Client: What surface of the target, the ribosomal silencing factor RsfS from Gammaproteobacteria, does this minibinder cover?

The target is MDHQQLKAFVIEKVEDLKGRDIIDLDVAEKSSVTETMLICSGNSKRHVISIAENVVVEAKQAGTAPLSIEGRETGDWVLVDLGDVVLHVMQDEARDFYQLEKLWG

The starting binder is SEELEELIERAGEFLVNAFERSGGDSSEMRVMLYAGRLALRLIFKLIRRAPPEEVEFYVEMAEELLEKYRAIQRILSEVEALEAQ

Co-folded model of the target and the binder:
Amino acid sequence: MDHQQLKAFVIEKVEDLKGRDIIDLDVAEKSSVTETMLICSGNSKRHVISIAENVVVEAKQAGTAPLSIEGRETGDWVLVDLGDVVLHVMQDEARDFYQLEKLWG
Amino acid sequence: SEELEELIERAGEFLVNAFERSGGDSSEMRVMLYAGRLALRLIFKLIRRAPPEEVEFYVEMAEELLEKYRAIQRILSEVEALEAQ
């Protein structure tokens, strides 16, 4: 899967489980480095974990196994590293606090 | 560039704020440290493309960021050792 296919794939899987407020940040756009951060919201710890786990399962089946998954124990913020694409699934409180958009945007 | 300098500064602020929010919880520290490592990865990719005369300046800034990262990582290691008891 190329970069844009991987980005579209992850967005689709987030949408399939009703992830909210999906944004993408192409951190490479200004510097010729190709990386995408995807951020979305879940309604509860259980929902956040479900969105992230679905992406993990589907990516493995598509032959793009994650490099790492962090935070599945708490469900406030789960990070799925797919290499060129990194997905952050967050509850609203954690998302508002960390404001990752400012770090990569 | 100003963008690279700003990214390094924001990554440092992120690490401090995220560590304070974690309250010493190992699961939260693992997530924030992983995110910090990804930011460091991007920063070094960008330094590689910086004008040669600016590289040393950015490396010095990034070393300060790495020190913050390592300090938090040591705390996580201590917490995980206690949890294993």

Consultant: Two binder helices lie across a hydrophobic patch formed by the target's strand residues Trp77 and Leu79, together with Phe97, Tyr98, Leu100, Leu103 and Trp104 near its C-terminus. Acidic residues line the rim. All structures and outcomes here are computed predictions, with nothing measured at the bench.

Client: What happens on changing binder arginine 21 to proline? It rests against the target's Phe97 and Tyr98.

Consultant: The design ranks far worse than the start, and no reliable bound pose emerges. Proline lacks a backbone hydrogen-bond donor, so it probably distorts the first helix while also removing a long contacting side chain.

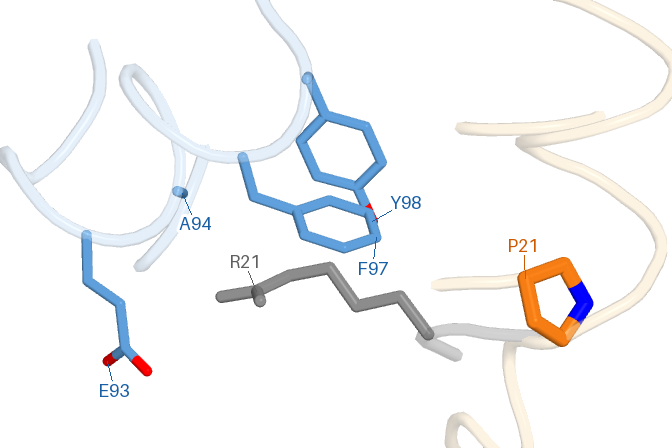
Arginine 21 to proline, overlaid on the earlier pose near target Phe97 and Tyr98, with the old side chain gray, the new one orange and target residues blue. Only one of the repeated predictions is pictured each time, with dashes for its possible hydrogen bonds; the description keeps to bonds found in a majority of the models.

Client: How about arginine 10 to tyrosine, tyrosine 34 to asparagine and alanine 35 to phenylalanine? Arg10 touches target Lys102 and Leu103, Tyr34 covers Ser68, Glu70 and Leu79 and hydrogen-bonds to Asp81, and Ala35 meets Trp77.

Consultant: Together they rank far worse. Tyr10 keeps both neighbors and bonds to the target's Gln99 backbone, but Asn34 loses Ser68 and Asp81. Phe35 extends to His88, Leu100 and Leu103, while binder Phe14 loses Leu103. Crowding or the lost tyrosine could be responsible.

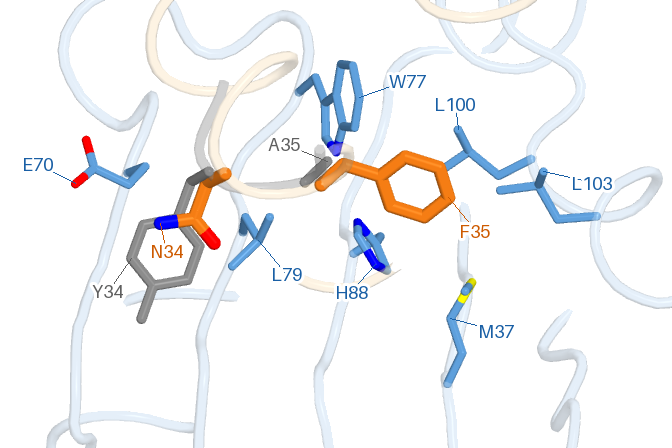
Tyrosine 34 to asparagine and alanine 35 to phenylalanine, with target Glu70, Trp77, Leu79, His88 and Leu103.

Client: And alanine 18 to valine, serine 27 to tyrosine and alanine 39 to phenylalanine? The alanines contact target Tyr98 and Trp104 respectively, and Ser27 grazes Glu73 and Thr74.

Consultant: This also ranks far below the start. Tyr27 settles against Glu73 and Thr74, and Phe39 adds Leu103, but Val18 holds no steady contact and binder Leu7 and Phe14 each lose one. The first helix may be displaced.

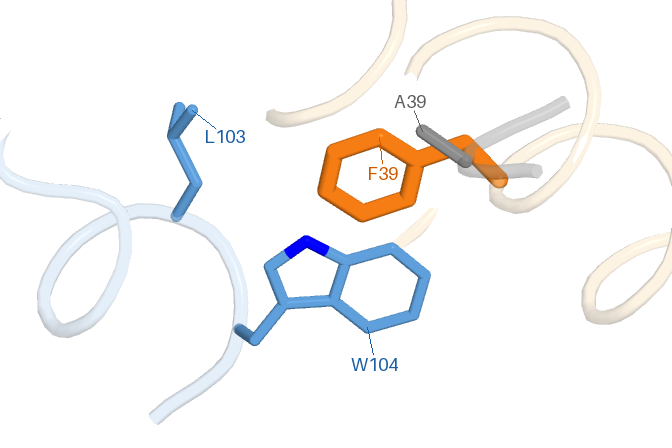
Alanine 39 to phenylalanine, beside target Leu103 and Trp104.

Client: What about leucine 42 to serine with arginine 49 to methionine? Leu42 touches target Val27 and Trp104, while Arg49 skims Ser31 through Val33.

Consultant: The ranking is about level. Ser42 gives up Val27, keeps Trp104 and hydrogen-bonds to target Glu35, while Met49 meets Ser31. A polar contact may offset lost hydrophobic packing at this edge.

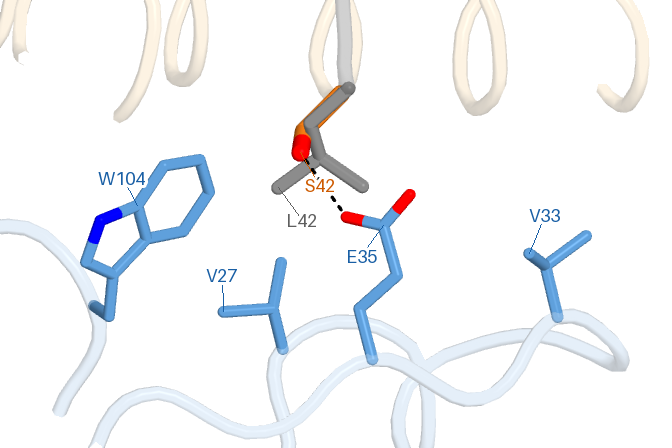
Leucine 42 to serine, among target Val27, Val33, Glu35 and Trp104.

Client: Suppose we change phenylalanine 14 to arginine. Its ring sits among target Trp77, Tyr98, Leu100 and Leu103.

Consultant: That ranks far worse, with no dependable placement of the binder. Burying a charge in this hydrophobic pocket would be costly, which likely explains it.

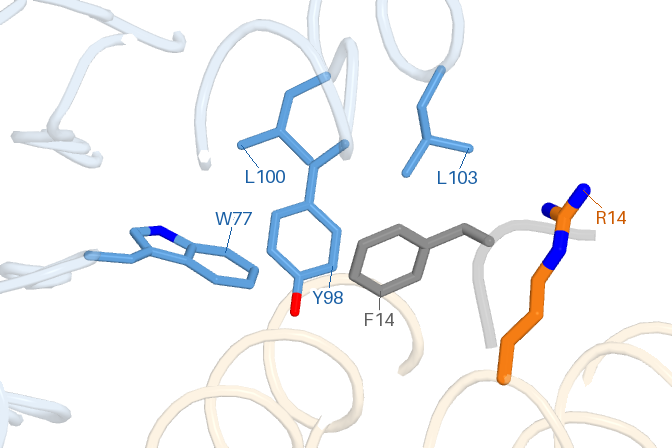
Phenylalanine 14 to arginine, overlaid on the earlier pose with target Trp77, Tyr98, Leu100 and Leu103.

Client: And arginine 49 to glutamine alone, at that light contact with the target's Ser31 loop?

Consultant: The rank hardly moves, so the start remains the best design so far. Gln49 hydrogen-bonds to target Ser32, but an exposed bond competes with water and probably adds little.

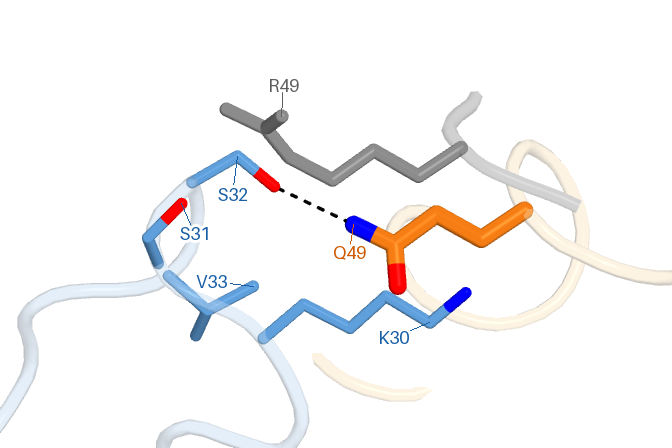
Arginine 49 to glutamine, alongside target Lys30 through Val33.

Client: What of asparagine 17 to lysine with glutamate 28 to arginine? Asn17 brushes target Phe97, and Glu28 lies near Asp76.

Consultant: The pair ranks better and becomes the best design so far. Lys17 lies against Phe97 and hydrogen-bonds to its backbone. Arg28 touches Thr74 and forms a salt bridge with Asp76. Turning repulsion into attraction is a plausible cause, though either mutation could contribute.

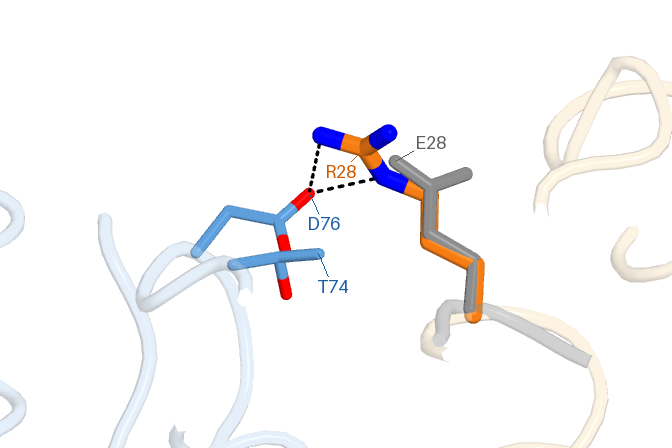
Glutamate 28 to arginine, near target Thr74 and Asp76.

Client: From there, what about glutamate 6 to arginine, aspartate 25 to asparagine and valine 59 to glutamate? Only Asp25 reaches the target, faintly, at Thr74.

Consultant: This ranks better again, and all three carry forward. None gains a contact, so the interface offers no direct explanation. Removing a negative charge near the acidic rim might help.

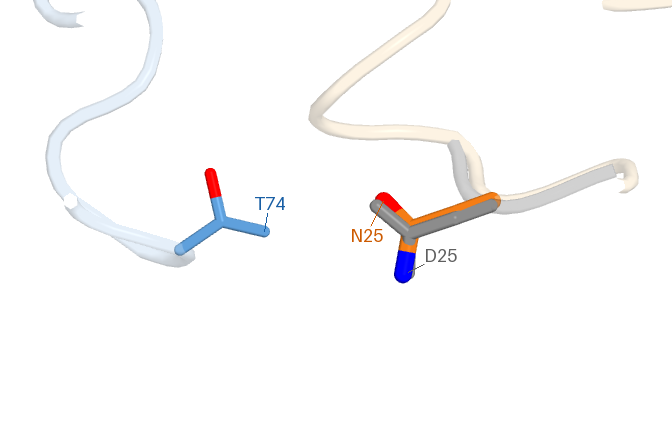
Aspartate 25 to asparagine, near target Thr74.

Client: How do alanine 18 to tryptophan and arginine 21 to valine fare? Both old residues touch target Tyr98, and Arg21 also touches Phe97.

Consultant: They rank worse than the best design so far. Val21 keeps both neighbors, while Trp18 reaches Trp77, Tyr98, Leu100 and Leu103 and bonds to the Tyr98 backbone. However, binder Phe14 loses Trp77 and Leu100, and Lys17 loses its hydrogen bond. The tryptophan seems to compete for Phe14's pocket.

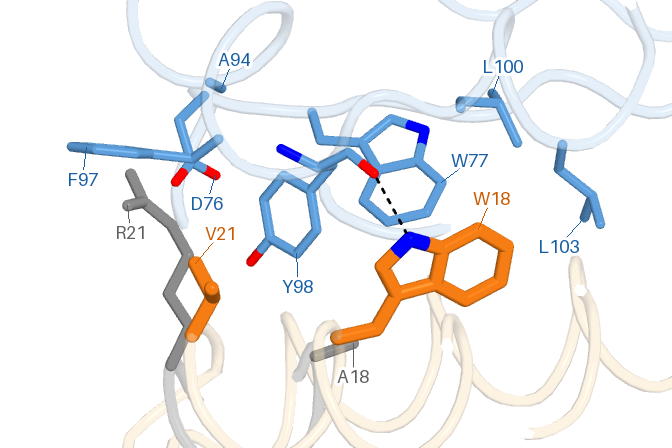
Alanine 18 to tryptophan and arginine 21 to valine, with target Trp77, Phe97, Tyr98, Leu100 and Leu103.

Client: What about phenylalanine 14 to asparagine with alanine 39 to leucine? Phe14 currently contacts target Trp77, Leu100 and Leu103, and Ala39 contacts Trp104.

Consultant: The design ranks much worse. Asn14 trades those hydrophobic contacts for a bond to the target's Tyr98 backbone, while Leu39 still meets Trp104. The vacated pocket is the likelier cause.

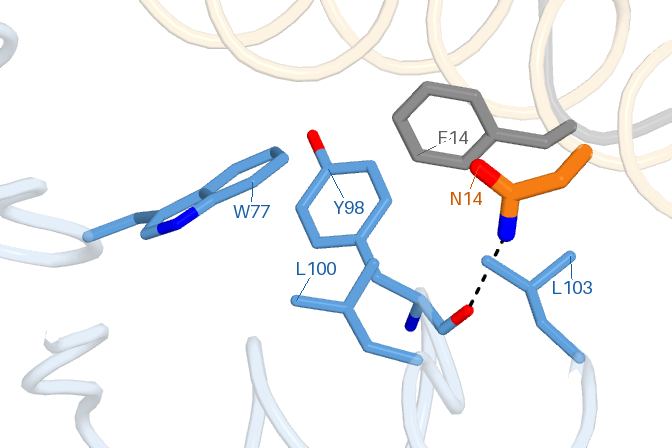
Phenylalanine 14 to asparagine, amid target Trp77, Tyr98, Leu100 and Leu103.

Client: At the same two sites, what about phenylalanine 14 to tyrosine and alanine 39 to arginine?

Consultant: That too ranks far worse. Tyr14 keeps Leu100 and Leu103 but swaps Trp77 for Trp104, which Arg39 also touches. Either the hydroxyl or the new charge may suit these nonpolar surroundings poorly, so tyrosine cannot be judged separately.

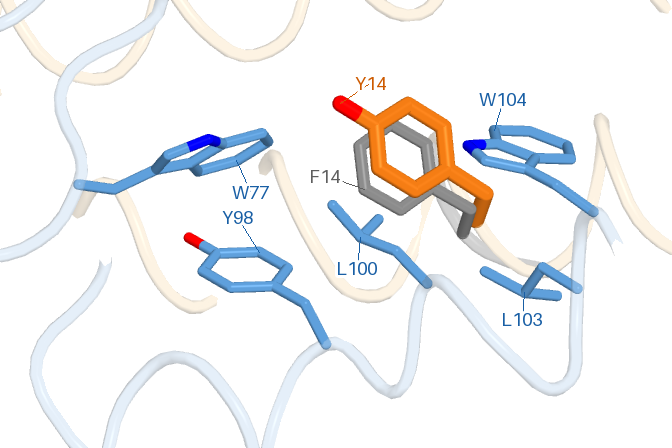
Phenylalanine 14 to tyrosine, with target Trp77, Leu100, Leu103 and Trp104.

Client: And phenylalanine 14 to valine, arginine 30 to lysine and arginine 49 to glutamine? Besides Phe14's pocket, that involves Arg30's salt bridges to target Glu70 and Glu73, and Arg49's faint contact with Ser31.

Consultant: The result ranks far lower. Val14 scarcely reaches the pocket walls, Lys30 makes neither salt bridge, and Gln49 stays peripheral. Since Gln49 was neutral earlier, the other mutations are the suspects. Valine is hydrophobic but probably too short.

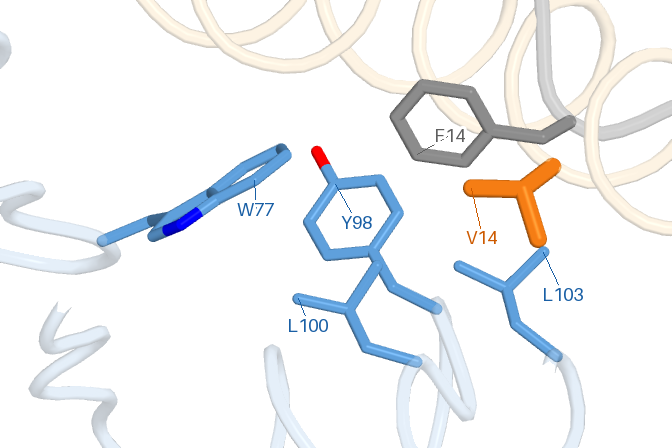
Phenylalanine 14 to valine, facing target Trp77, Tyr98, Leu100 and Leu103.

Client: What does alanine 18 to valine do by itself, where the methyl group meets target Tyr98?

Consultant: It ranks far worse even alone. Val18 makes no lasting contact, binder Arg21 loses Tyr98, and Arg30 loses both salt bridges. Tryptophan found room here, so size alone seems an incomplete explanation. Valine's branching next to the backbone may disturb the helix or its seating.

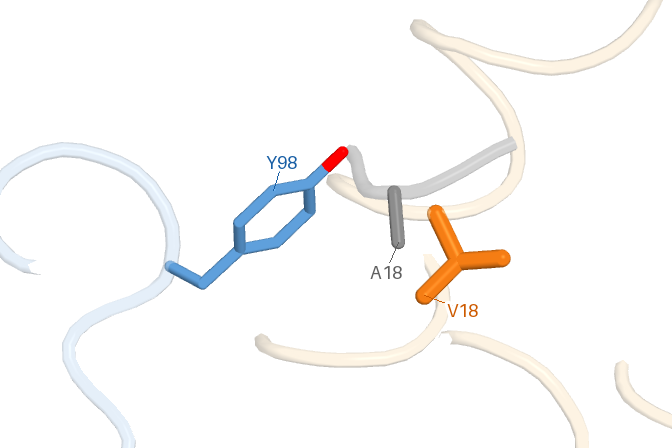
Alanine 18 to valine, beside target Tyr98.

Client: And arginine 10 to phenylalanine? Arg10 hydrogen-bonds to the target's Lys102 backbone and touches Leu103.

Consultant: This ranks better and is now the best design so far. Phe10 gives up the bond but lies across Gln99, Lys102 and Leu103, and binder Val31 picks up target Leu79. The ring likely extends the hydrophobic interface by covering leucine and the nonpolar stretches of its neighbors.

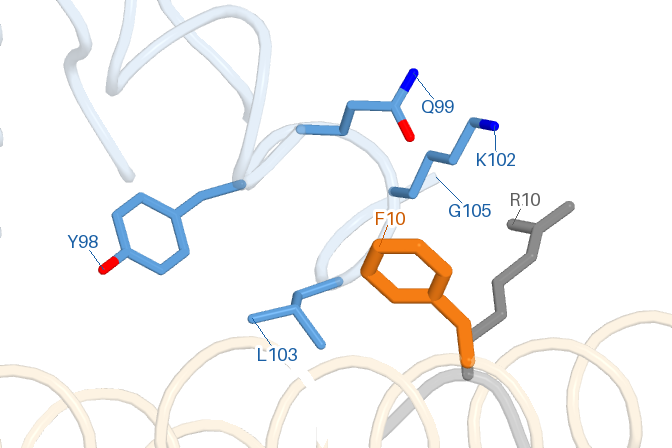
Arginine 10 to phenylalanine, with target Gln99, Lys102 and Leu103.

Client: What about phenylalanine 10 to arginine, lysine 17 to asparagine and arginine 28 to glutamate? Phe10 covers that patch, Lys17 bonds to target Phe97, and Arg28 pairs with Asp76, though it is also near the target's Lys45.

Consultant: Restoring those starting residues ranks worse. Arg10 retains only a backbone bond to Lys102, Asn17 touches Phe97 without bonding, and Glu28 again faces Asp76's like charge. This supports the earlier mutations as a group.

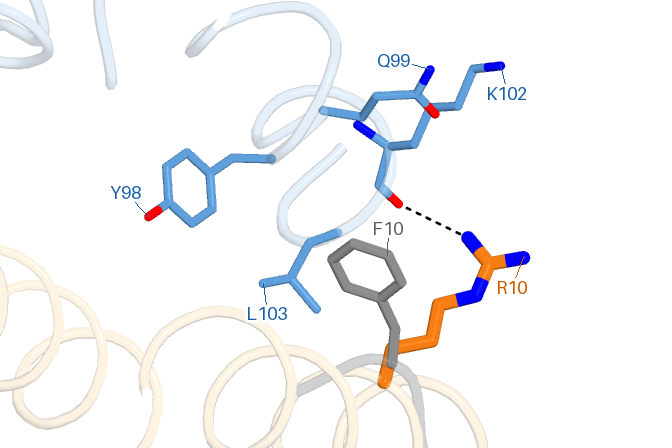
Phenylalanine 10 to arginine, with target Gln99, Lys102 and Leu103.

Client: And leucine 38 to arginine? The leucine rests on target Val86.

Consultant: It ranks worse. Arg38 keeps Val86, touches Trp104, forms salt bridges with target Glu35 and Asp81, and bonds to the Gly83 backbone, but binder Leu42 loses Trp104. Those gains may not repay the cost of partly burying a charge.

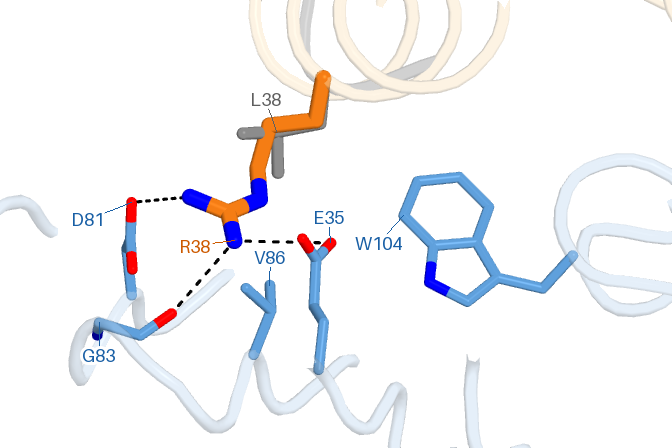
Leucine 38 to arginine, among target Glu35, Asp81, Gly83, Val86 and Trp104.

Client: Which design is best overall?

Consultant: The one that introduced Phe10, which also carries Arg6, Lys17, Asn25, Arg28 and Glu59. It ranks far better than the start, with a confidently predicted interface.

Its sequence is SEELERLIEFAGEFLVKAFERSGGNSSRMRVMLYAGRLALRLIFKLIRRAPPEEVEFYEEMAEELLEKYRAIQRILSEVEALEAQ

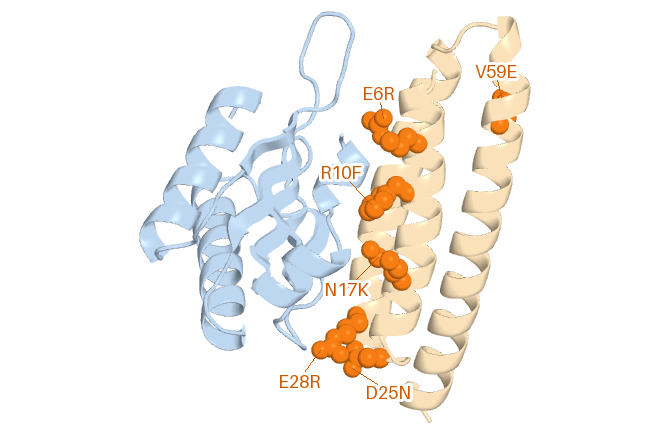
The whole final complex, with the target pale blue, the binder pale orange and side chains that differ from the start as orange spheres.

Client: What does this target want from a binder?

Consultant: The predictions favor a hydrophobic center with positive charges around it. On the first helix, that means Phe14 in the pocket of target Trp77, Tyr98, Leu100 and Leu103, Phe10 over Lys102 and Leu103, alanine at 18, and the long side chains of Lys17 and Arg21 against Phe97.

On the second helix, they favor leucine at 38, with Val31 and Tyr34 covering the target's strands and arginines at 28 and 30 facing Asp76, Glu70 and Glu73. Alanines at 35 and 39 are the cautious choice, although their replacements only came alongside other mutations. Positions 42 and 49 appear tolerant.

They disfavor proline at 21, valine at 18, arginine at 14 or 38, and probably an acid near the target's Asp76. Extra contacts are a poor guide to predicted affinity when they displace existing hydrophobic packing.